# A nanobody against a HEPN domain-containing protein

The target is a HEPN domain-containing protein from Eubacteriales.

Target sequence: MEHEYKIELSKRRIELAHERMNTAGILLDAGDYKSVANRLYYAIFSAMRAVLALDGFDSKKHSGIIARFRQSYIKTGTFSTEMSKIIDDLEVIREDSDYDDFYIISKEDVMLQYQRAEFFVSEVERYLQVQYSQT

Starting nanobody, numbered sequentially like the target: QVQLQESGGGLVQAGGSLRLSCAASGSIIRYSLVTWYRQAPGKQREWVATMNYDGATTYASSVEGRFTLSRDNAKNTVYLQMNSLKPEDTAVYYCNLKAFSKDYWGQGTQVTVSS

Predicted starting complex, target first:
């Protein structure tokens, strides 16, 4: 029961990550680049929570999720250090877009971040599919 | 609409080489995450290798050192060079291209490695 719940929670969270990526694509087509950046951050955040669900770990703070993911999965070499850079950059862009009334992000910049988030989510999904098949 | 075509499969003896191609109908390879999968009869589809949009490559441990990804953006084509082939590499090989949350798949190309 506890193990099966962790798997189901993980699957739900990676599904949510994909939903947020899809929404980001719609917003990109509409030219709402600040909203794209927001969706991309929450997509990679959901992906991190999908991995940590298998460990039974959760936190009410975003920093807690990010720190644990870095410690357990990036520092250990399970995921590349590029994924840590992606987290950093999307955190900054989301904060700027949420709290800086004059912040403007170009289409080219948001497209680059989209590609980076897509890589992030894809790497997490590949790891998770292996983990799911071992059970 | 983007169309993908894999080619270069065939029958080869163990220890041999093949080069697979994945050609896209649009100028999209340079913006895409390109992944090769393979599927042997009765088995689940297996990740083989990924080329990131910036050209960085990663490989499954079962093929690392034997398989090499490359791309030609002018021809809108990705290549999978497969060396030192083993019977366990026998499968249908699929190219997947993901760009801006859209997935494109080819029909697959058969690789058969005889002992």
């Amino acid at each position: 029961m506890e193990h099966e719940y962790k798997i189901e929670l993980s699957k739900r969270r990676i599904e949510l990550a994909h939903e947020r990526m899809n929404t980001a694509g719609i917003l990109l087509d509409a030219g709402d680049y600040k909203s794209v950046a927001n969706r991309l951050y929450y997509a990679i955040f959901s992906a991190m929570r999908a991995v940590l669900a298998l460990d039974g770990f959760d936190s009410k703070k975003h920093s807690g999720i990010i720190a644990r993911f870095r410690q357990s999965y990036i520092k250990t070499g399970t995921f590349s250090t590029e994924m840590s850079k992606i987290i950093d950059d999307l955190e900054v862009i989301r904060e700027d877009s949420d709290y800086d009334d004059f912040y403007i992000i170009s289409k080219e910049d948001v497209m680059l971040q989209y590609q980076r988030a897509e890589f992030f989510v894809s790497e997490v999904e590949r790891y998770l599919q292996v983990q799911y098949s071992q059970t | 609409q983007v169309q993908l075509q894999e080619s270069g499969g065939g029958l080869v003896q163990a220890g041999g080489s093949l080069r697979l191609s994945c050609a896209a109908s649009g100028s999209i390879i340079r913006y895409s995450l390109v992944t090769w999968y393979r599927q042997a009869p009765g088995k689940q589809r297996e990740w083989v290798a990924t080329m990131n949009y910036d050209g960085a490559t990663t490989y499954a441990s079962s093929v690392e050192g034997r398989f090499t990804l490359s791309r030609d953006n002018a021809k809108n084509t990705v290549y999978l060079q497969m060396n030192s082939l083993k019977p366990e590499d026998t499968a249908v090989y699929y190219c997947n291209l993901k760009a801006f949350s859209k997935d494109y798949w080819g029909q697959g190309t058969q690789v058969t490695v005889s002992s």

All structures and binding outcomes described here are computed predictions, not assay results.

## CDR1 and CDR2 at the target's Gln115 and Phe119

Following Y31L and T58I, predicted binding is enhanced, and this mutant becomes the current lead. In CDR1, Leu31 keeps the hydrogen bond that Tyr31 makes to the target's Gln115, a bond that uses the binder's backbone. In CDR2, Thr58 only grazes the target's Arg126, whereas Ile58 rests against its Phe119. A nonpolar side chain suits an aromatic neighbor and may explain the gain, although the substitutions are not tested separately.

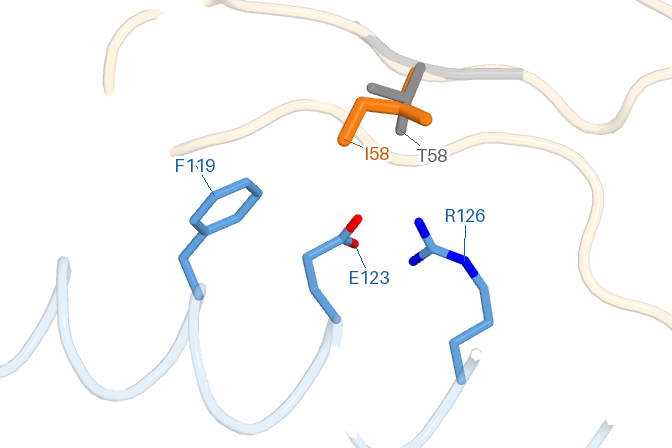
T58I near the target's Phe119, Glu123 and Arg126, with the old side chain gray, the new one orange and target residues blue. Each close-up shows one of several predicted models, with close polar atoms joined by dashes; only those that persist from model to model count as bonds in the text.

The predicted affinity of the Y53Q, A99K mutant comes out far behind that of the current lead. The binder's Tyr53 lies against the target's Leu112, Gln115 and Arg116, while Ala99 in CDR3 just brushes the target's Glu118. The mutant cannot be placed reliably on the target. Losing the broad aromatic surface is a plausible cause, but the added lysine may contribute.

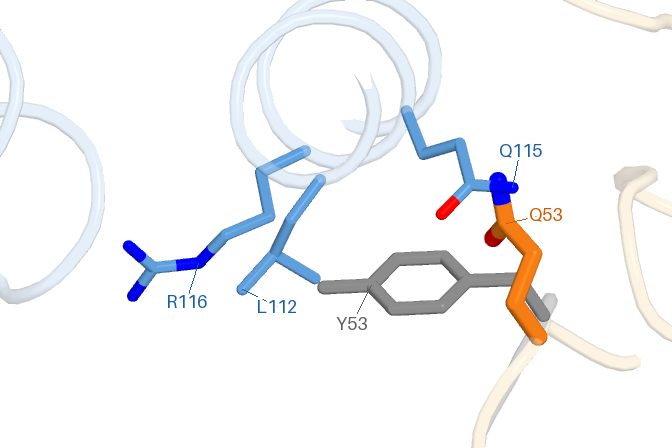
Y53Q laid onto the earlier pose, beside the target's Leu112, Gln115 and Arg116.

With Y53L alone, predicted binding weakens sharply, and no dependable pose emerges. Leucine is hydrophobic but smaller than tyrosine, with neither a flat ring nor a hydroxyl. In this setting it apparently cannot replace the tyrosine against the target's Leu112, Gln115 and Arg116.

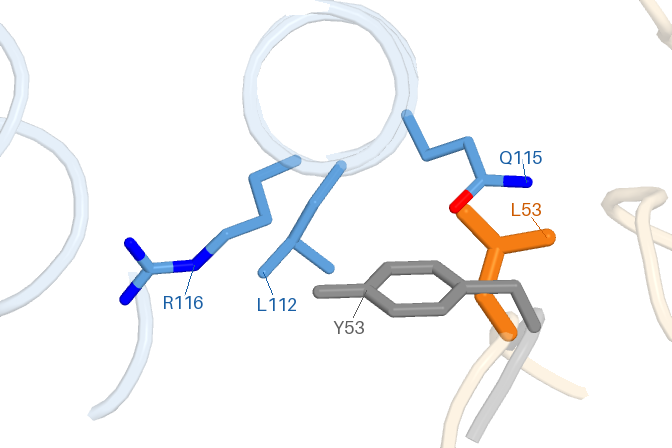
Y53L laid onto the earlier pose, with the target's Leu112, Gln115 and Arg116.

## Binder positions 52 and 53

One would expect the N52Y, Y53L mutant to bind far more tightly than the current lead, which it replaces. The binder's Asn52 sits against the target's Phe119, whereas Tyr52 hydrogen-bonds to Glu82 and packs against that residue, Leu112, Gln115 and Arg116. It thus takes over the patch that Tyr53 covered. The binder's Leu53 now meets the target's Met111 and Gln115, and its backbone hydrogen-bonds to the latter.

The pose shifts as well. The binder's Leu33, Tyr37 and Gln44 gain contacts with the target's Gln115, Arg126 and Val130, respectively. The binder's Trp47 leaves Arg126, and its Phe100 loses both a contact with Gln115 and a backbone hydrogen bond to Glu118. Since Y53L alone is so damaging, the leucine seems to work only once a neighboring tyrosine covers the vacated patch.

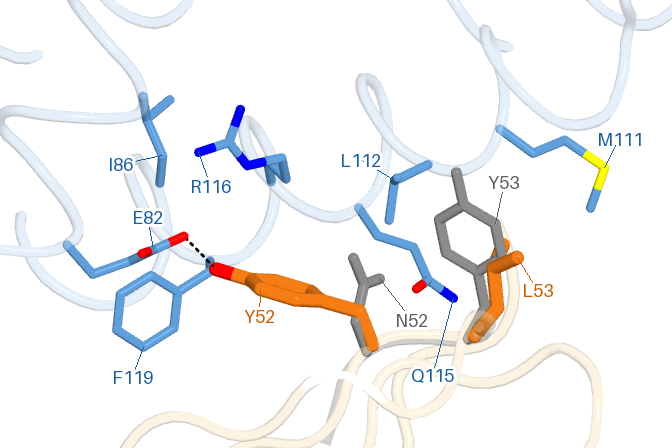
N52Y and Y53L, with the old binder laid onto the new pose, among target residues including Glu82, Met111, Leu112, Gln115 and Arg116.

On the matter of L33M, Y52D and L53V, predicted binding suffers severely. In the lead, the binder's Leu33 contacts the target's Gln115, Glu118 and Phe119, alongside the contacts of Tyr52 and Leu53. The mutant has no convincing pose. Aspartate would remove the ring and bring a negative charge toward the target's Glu82, but three simultaneous substitutions leave the cause open.

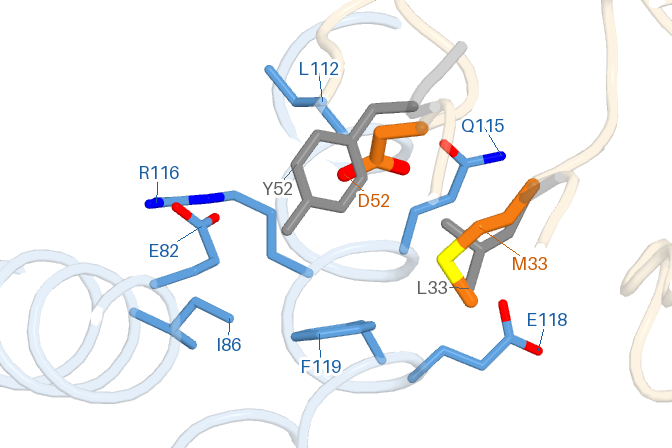
Y52D and L33M laid onto the earlier pose, near the target's Glu82, Gln115, Glu118 and Phe119.

Following Y52T, predicted binding is greatly reduced, and the pose becomes uncertain. This single substitution shows how much the lead depends on Tyr52. Threonine retains a hydroxyl, but is probably too short to reach the target's Glu82 while covering Leu112, Gln115 and Arg116.

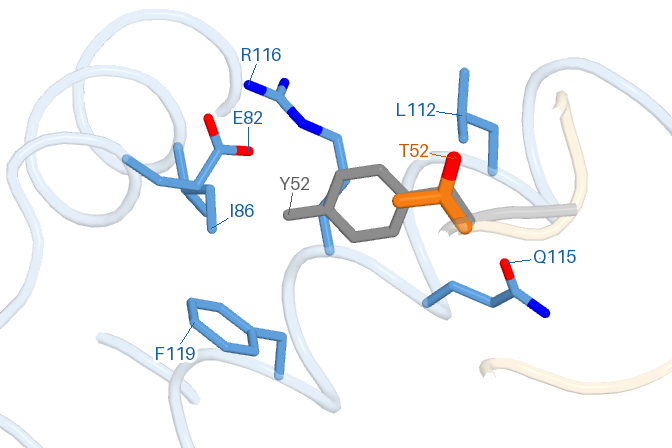
Y52T laid onto the earlier pose, with the target's Glu82, Leu112, Gln115 and Arg116.

Set against the current lead, the Y52I, I58T mutant comes out far behind in computed affinity. No reliable placement is found. Isoleucine at 52 cannot reproduce the tyrosine's hydrogen bond, and threonine at 58 shrinks a side chain that now touches the target's Glu82 and Phe119. Either loss could matter.

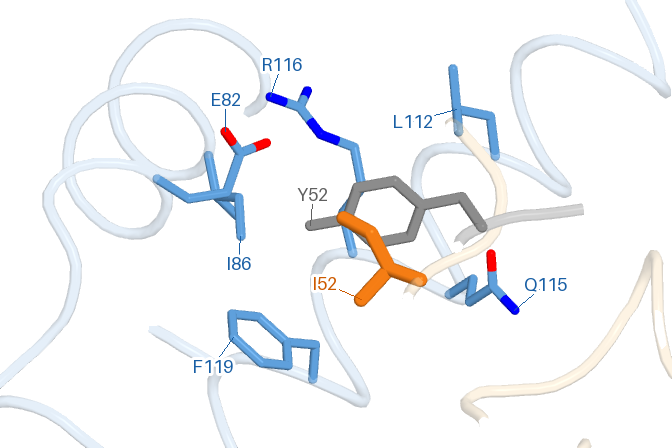
Y52I near the target's Glu82, Leu112, Gln115 and Arg116.

With L53E, modelled binding weakens drastically, leaving no trustworthy pose. The binder's Leu53 offers a nonpolar surface to the target's Met111 and Gln115. A carboxylate there would probably have to shed water without finding a compensating positive charge.

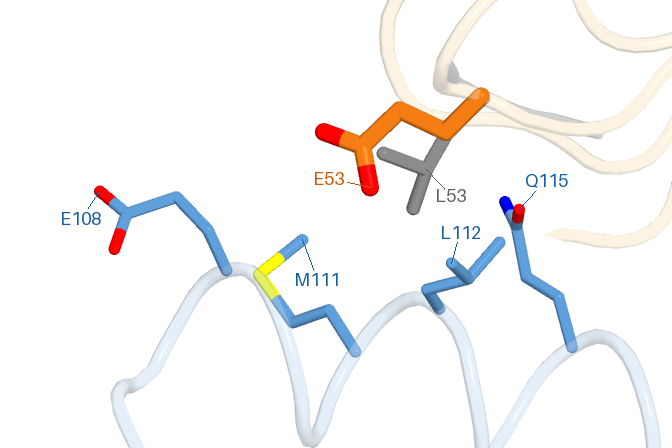
L53E beside the target's Glu108, Met111, Leu112 and Gln115.

## CDR1, CDR2 and the edge of the interface

One would expect the I28S mutant to bind more tightly than the current lead, and it is carried forward. Neither isoleucine nor serine at this CDR1 position makes a lasting contact with the target. Elsewhere, the backbone of the binder's Ser101 gains a hydrogen bond to the target's Glu118. The effect appears indirect, and the contacts do not show how it arises.

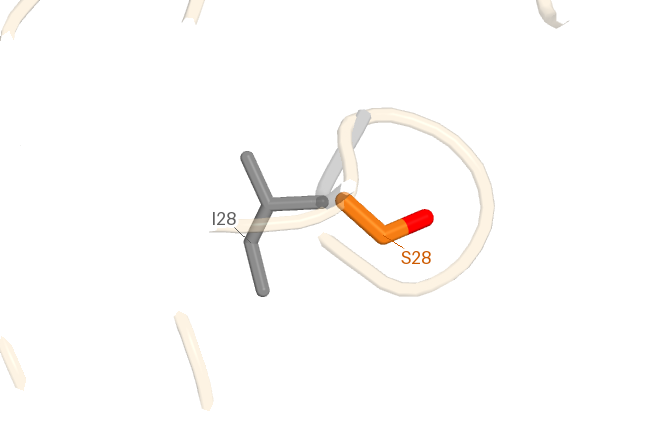
I28S, with no target residue close enough to be drawn.

On the matter of Y52F and L53D, predicted binding suffers heavily. The mutant lacks a credible pose. Phenylalanine removes the hydroxyl that can bond to the target's Glu82, while aspartate puts a charge where leucine meets the target's Met111. The result echoes L53E, though the two substitutions cannot be separated here.

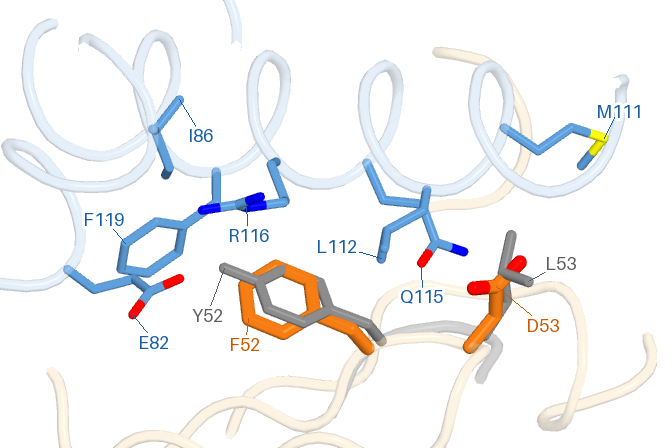
Y52F and L53D among target residues including Glu82, Met111, Leu112 and Gln115.

Following A56S, predicted binding is essentially unaltered, and the lead keeps its alanine. Neither residue at this CDR2 position touches the target consistently, so an added hydroxyl has little to act on. The binder's Lys98 loses its contact with the target's Glu118 at no evident cost.

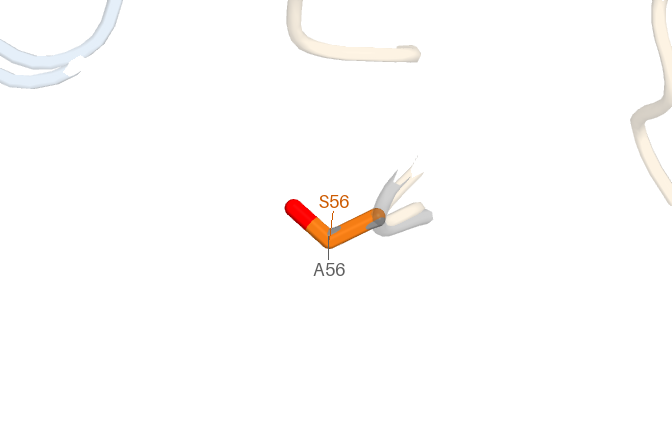
A56S, with no target residue within drawing range.

The modelled affinity of the S32F, Y52F mutant comes out behind that of the current lead. Position 32 in CDR1 only skims the target's Gln115, whether serine or phenylalanine. The binder's Phe52 packs against the target's Gln115, Arg116 and Phe119, but lacks the tyrosine's contacts with Glu82 and Leu112, hydrogen bond included. The binder's Leu53 also stops packing against Gln115.

A pose survives here, which suggests that the ring does part of the tyrosine's work and the hydroxyl completes it. It also points to Asp53 as a major liability in the earlier Phe52 mutant, though S32F clouds both inferences.

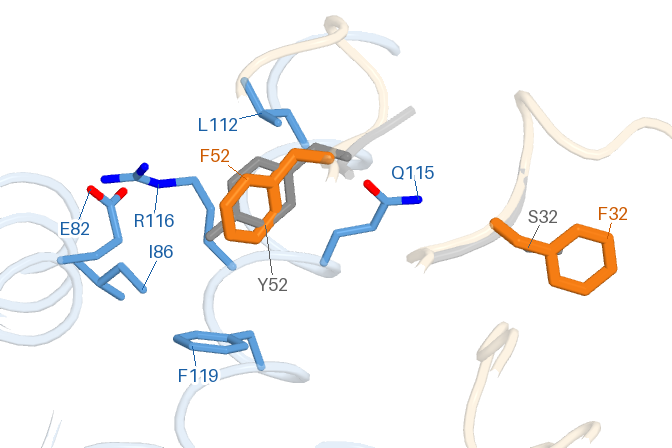
Y52F and S32F, with target residues including Glu82, Leu112, Gln115, Arg116 and Phe119.

With L33M and L53H, predicted binding weakens severely, and the binder can no longer be placed with confidence. Methionine is more flexible than the leucine lying against the target's Gln115, Glu118 and Phe119, and histidine is more polar than the leucine beside its Met111. L33M is never tested alone, so its share of the loss is unknown.

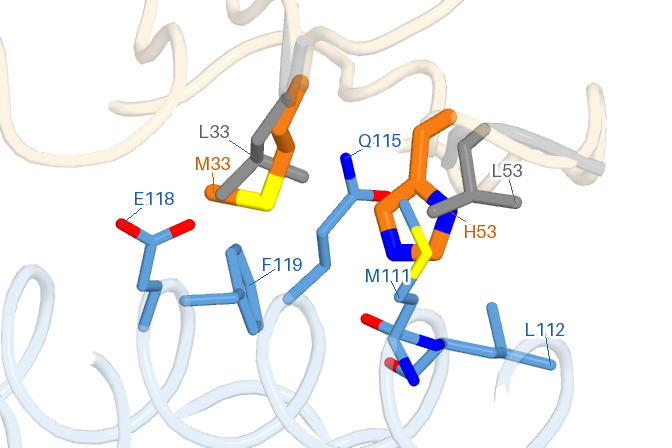
L53H and L33M laid onto the earlier pose, near the target's Met111, Gln115, Glu118 and Phe119.

## CDR3 and the target's Glu118

One would expect the A99D mutant to bind about as tightly as the current lead, which stays in place. In this pose neither Ala99 nor Asp99 keeps contact with the target, so the new charge can presumably remain in water.

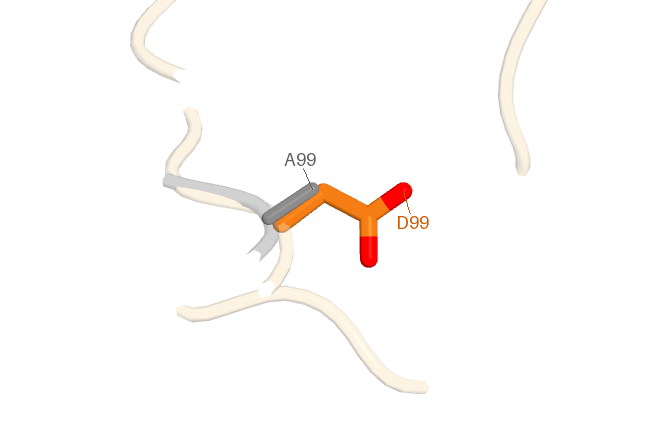
A99D, with no target residue near enough to appear.

On the matter of A56S, A99D and S101G together, predicted binding improves, and all three are kept. The binder's Ser56 and Asp99 again stay clear of the target. Gly101 gives up the serine's hydrogen bond to the target's Tyr114 but keeps the backbone bond to Glu118, and the binder's Phe100 regains contact with Gln115. Glycine's flexibility may let CDR3 settle more closely. The other two substitutions are neutral singly, which points toward S101G, but it is not isolated and a combined effect remains possible.

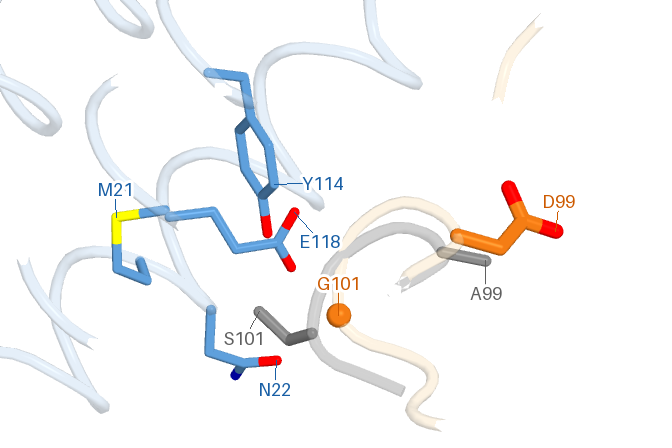
S101G and A99D, with the target's Met21, Asn22, Tyr114 and Glu118.

## The interface as a whole

This last mutant is the best overall, carrying I28S, Y31L, N52Y, Y53L, A56S, T58I, A99D and S101G. It is predicted to bind far better than the starting nanobody, and its interface is modelled with confidence.

Final sequence: QVQLQESGGGLVQAGGSLRLSCAASGSSIRLSLVTWYRQAPGKQREWVATMYLDGSTIYASSVEGRFTLSRDNAKNTVYLQMNSLKPEDTAVYYCNLKDFGKDYWGQGTQVTVSS

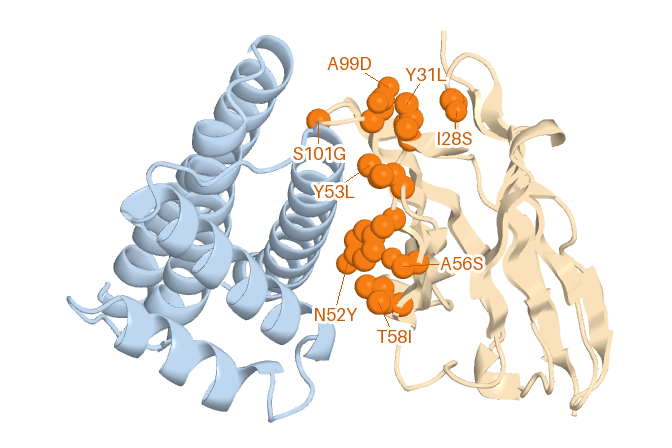
The whole final complex, target pale blue and binder pale orange, with side chains that differ from the start as orange spheres.

The predictions favor a binder that covers the target's helical surface around Gln115 and Phe119. Above all, they favor tyrosine at binder position 52, packing against the target's Leu112, Gln115 and Arg116 and hydrogen-bonding to Glu82, paired with a nonpolar leucine at 53 against Met111.

Hydrophobic side chains surround this pair: the binder's Leu33 and Ile58 meet the target's Phe119, and its Phe100 lies against the target's Leu28, Met111, Tyr114 and Gln115. Binder positions 31 and 53 make backbone hydrogen bonds to Gln115, and position 101 makes one to Glu118. The framework's Tyr37, Gln44, Arg45 and Trp47 extend the interface toward the target's Glu123, Arg126 and Val130, although none is varied here.

Away from the contact surface, the predictions favor serine over isoleucine at binder position 28 and tolerate serine at 56 and aspartate at 99. They argue against replacing Tyr52, especially with a small or aliphatic residue, against placing an acidic residue at 53, and against removing the tyrosine at 53 unless one at 52 takes over its contacts.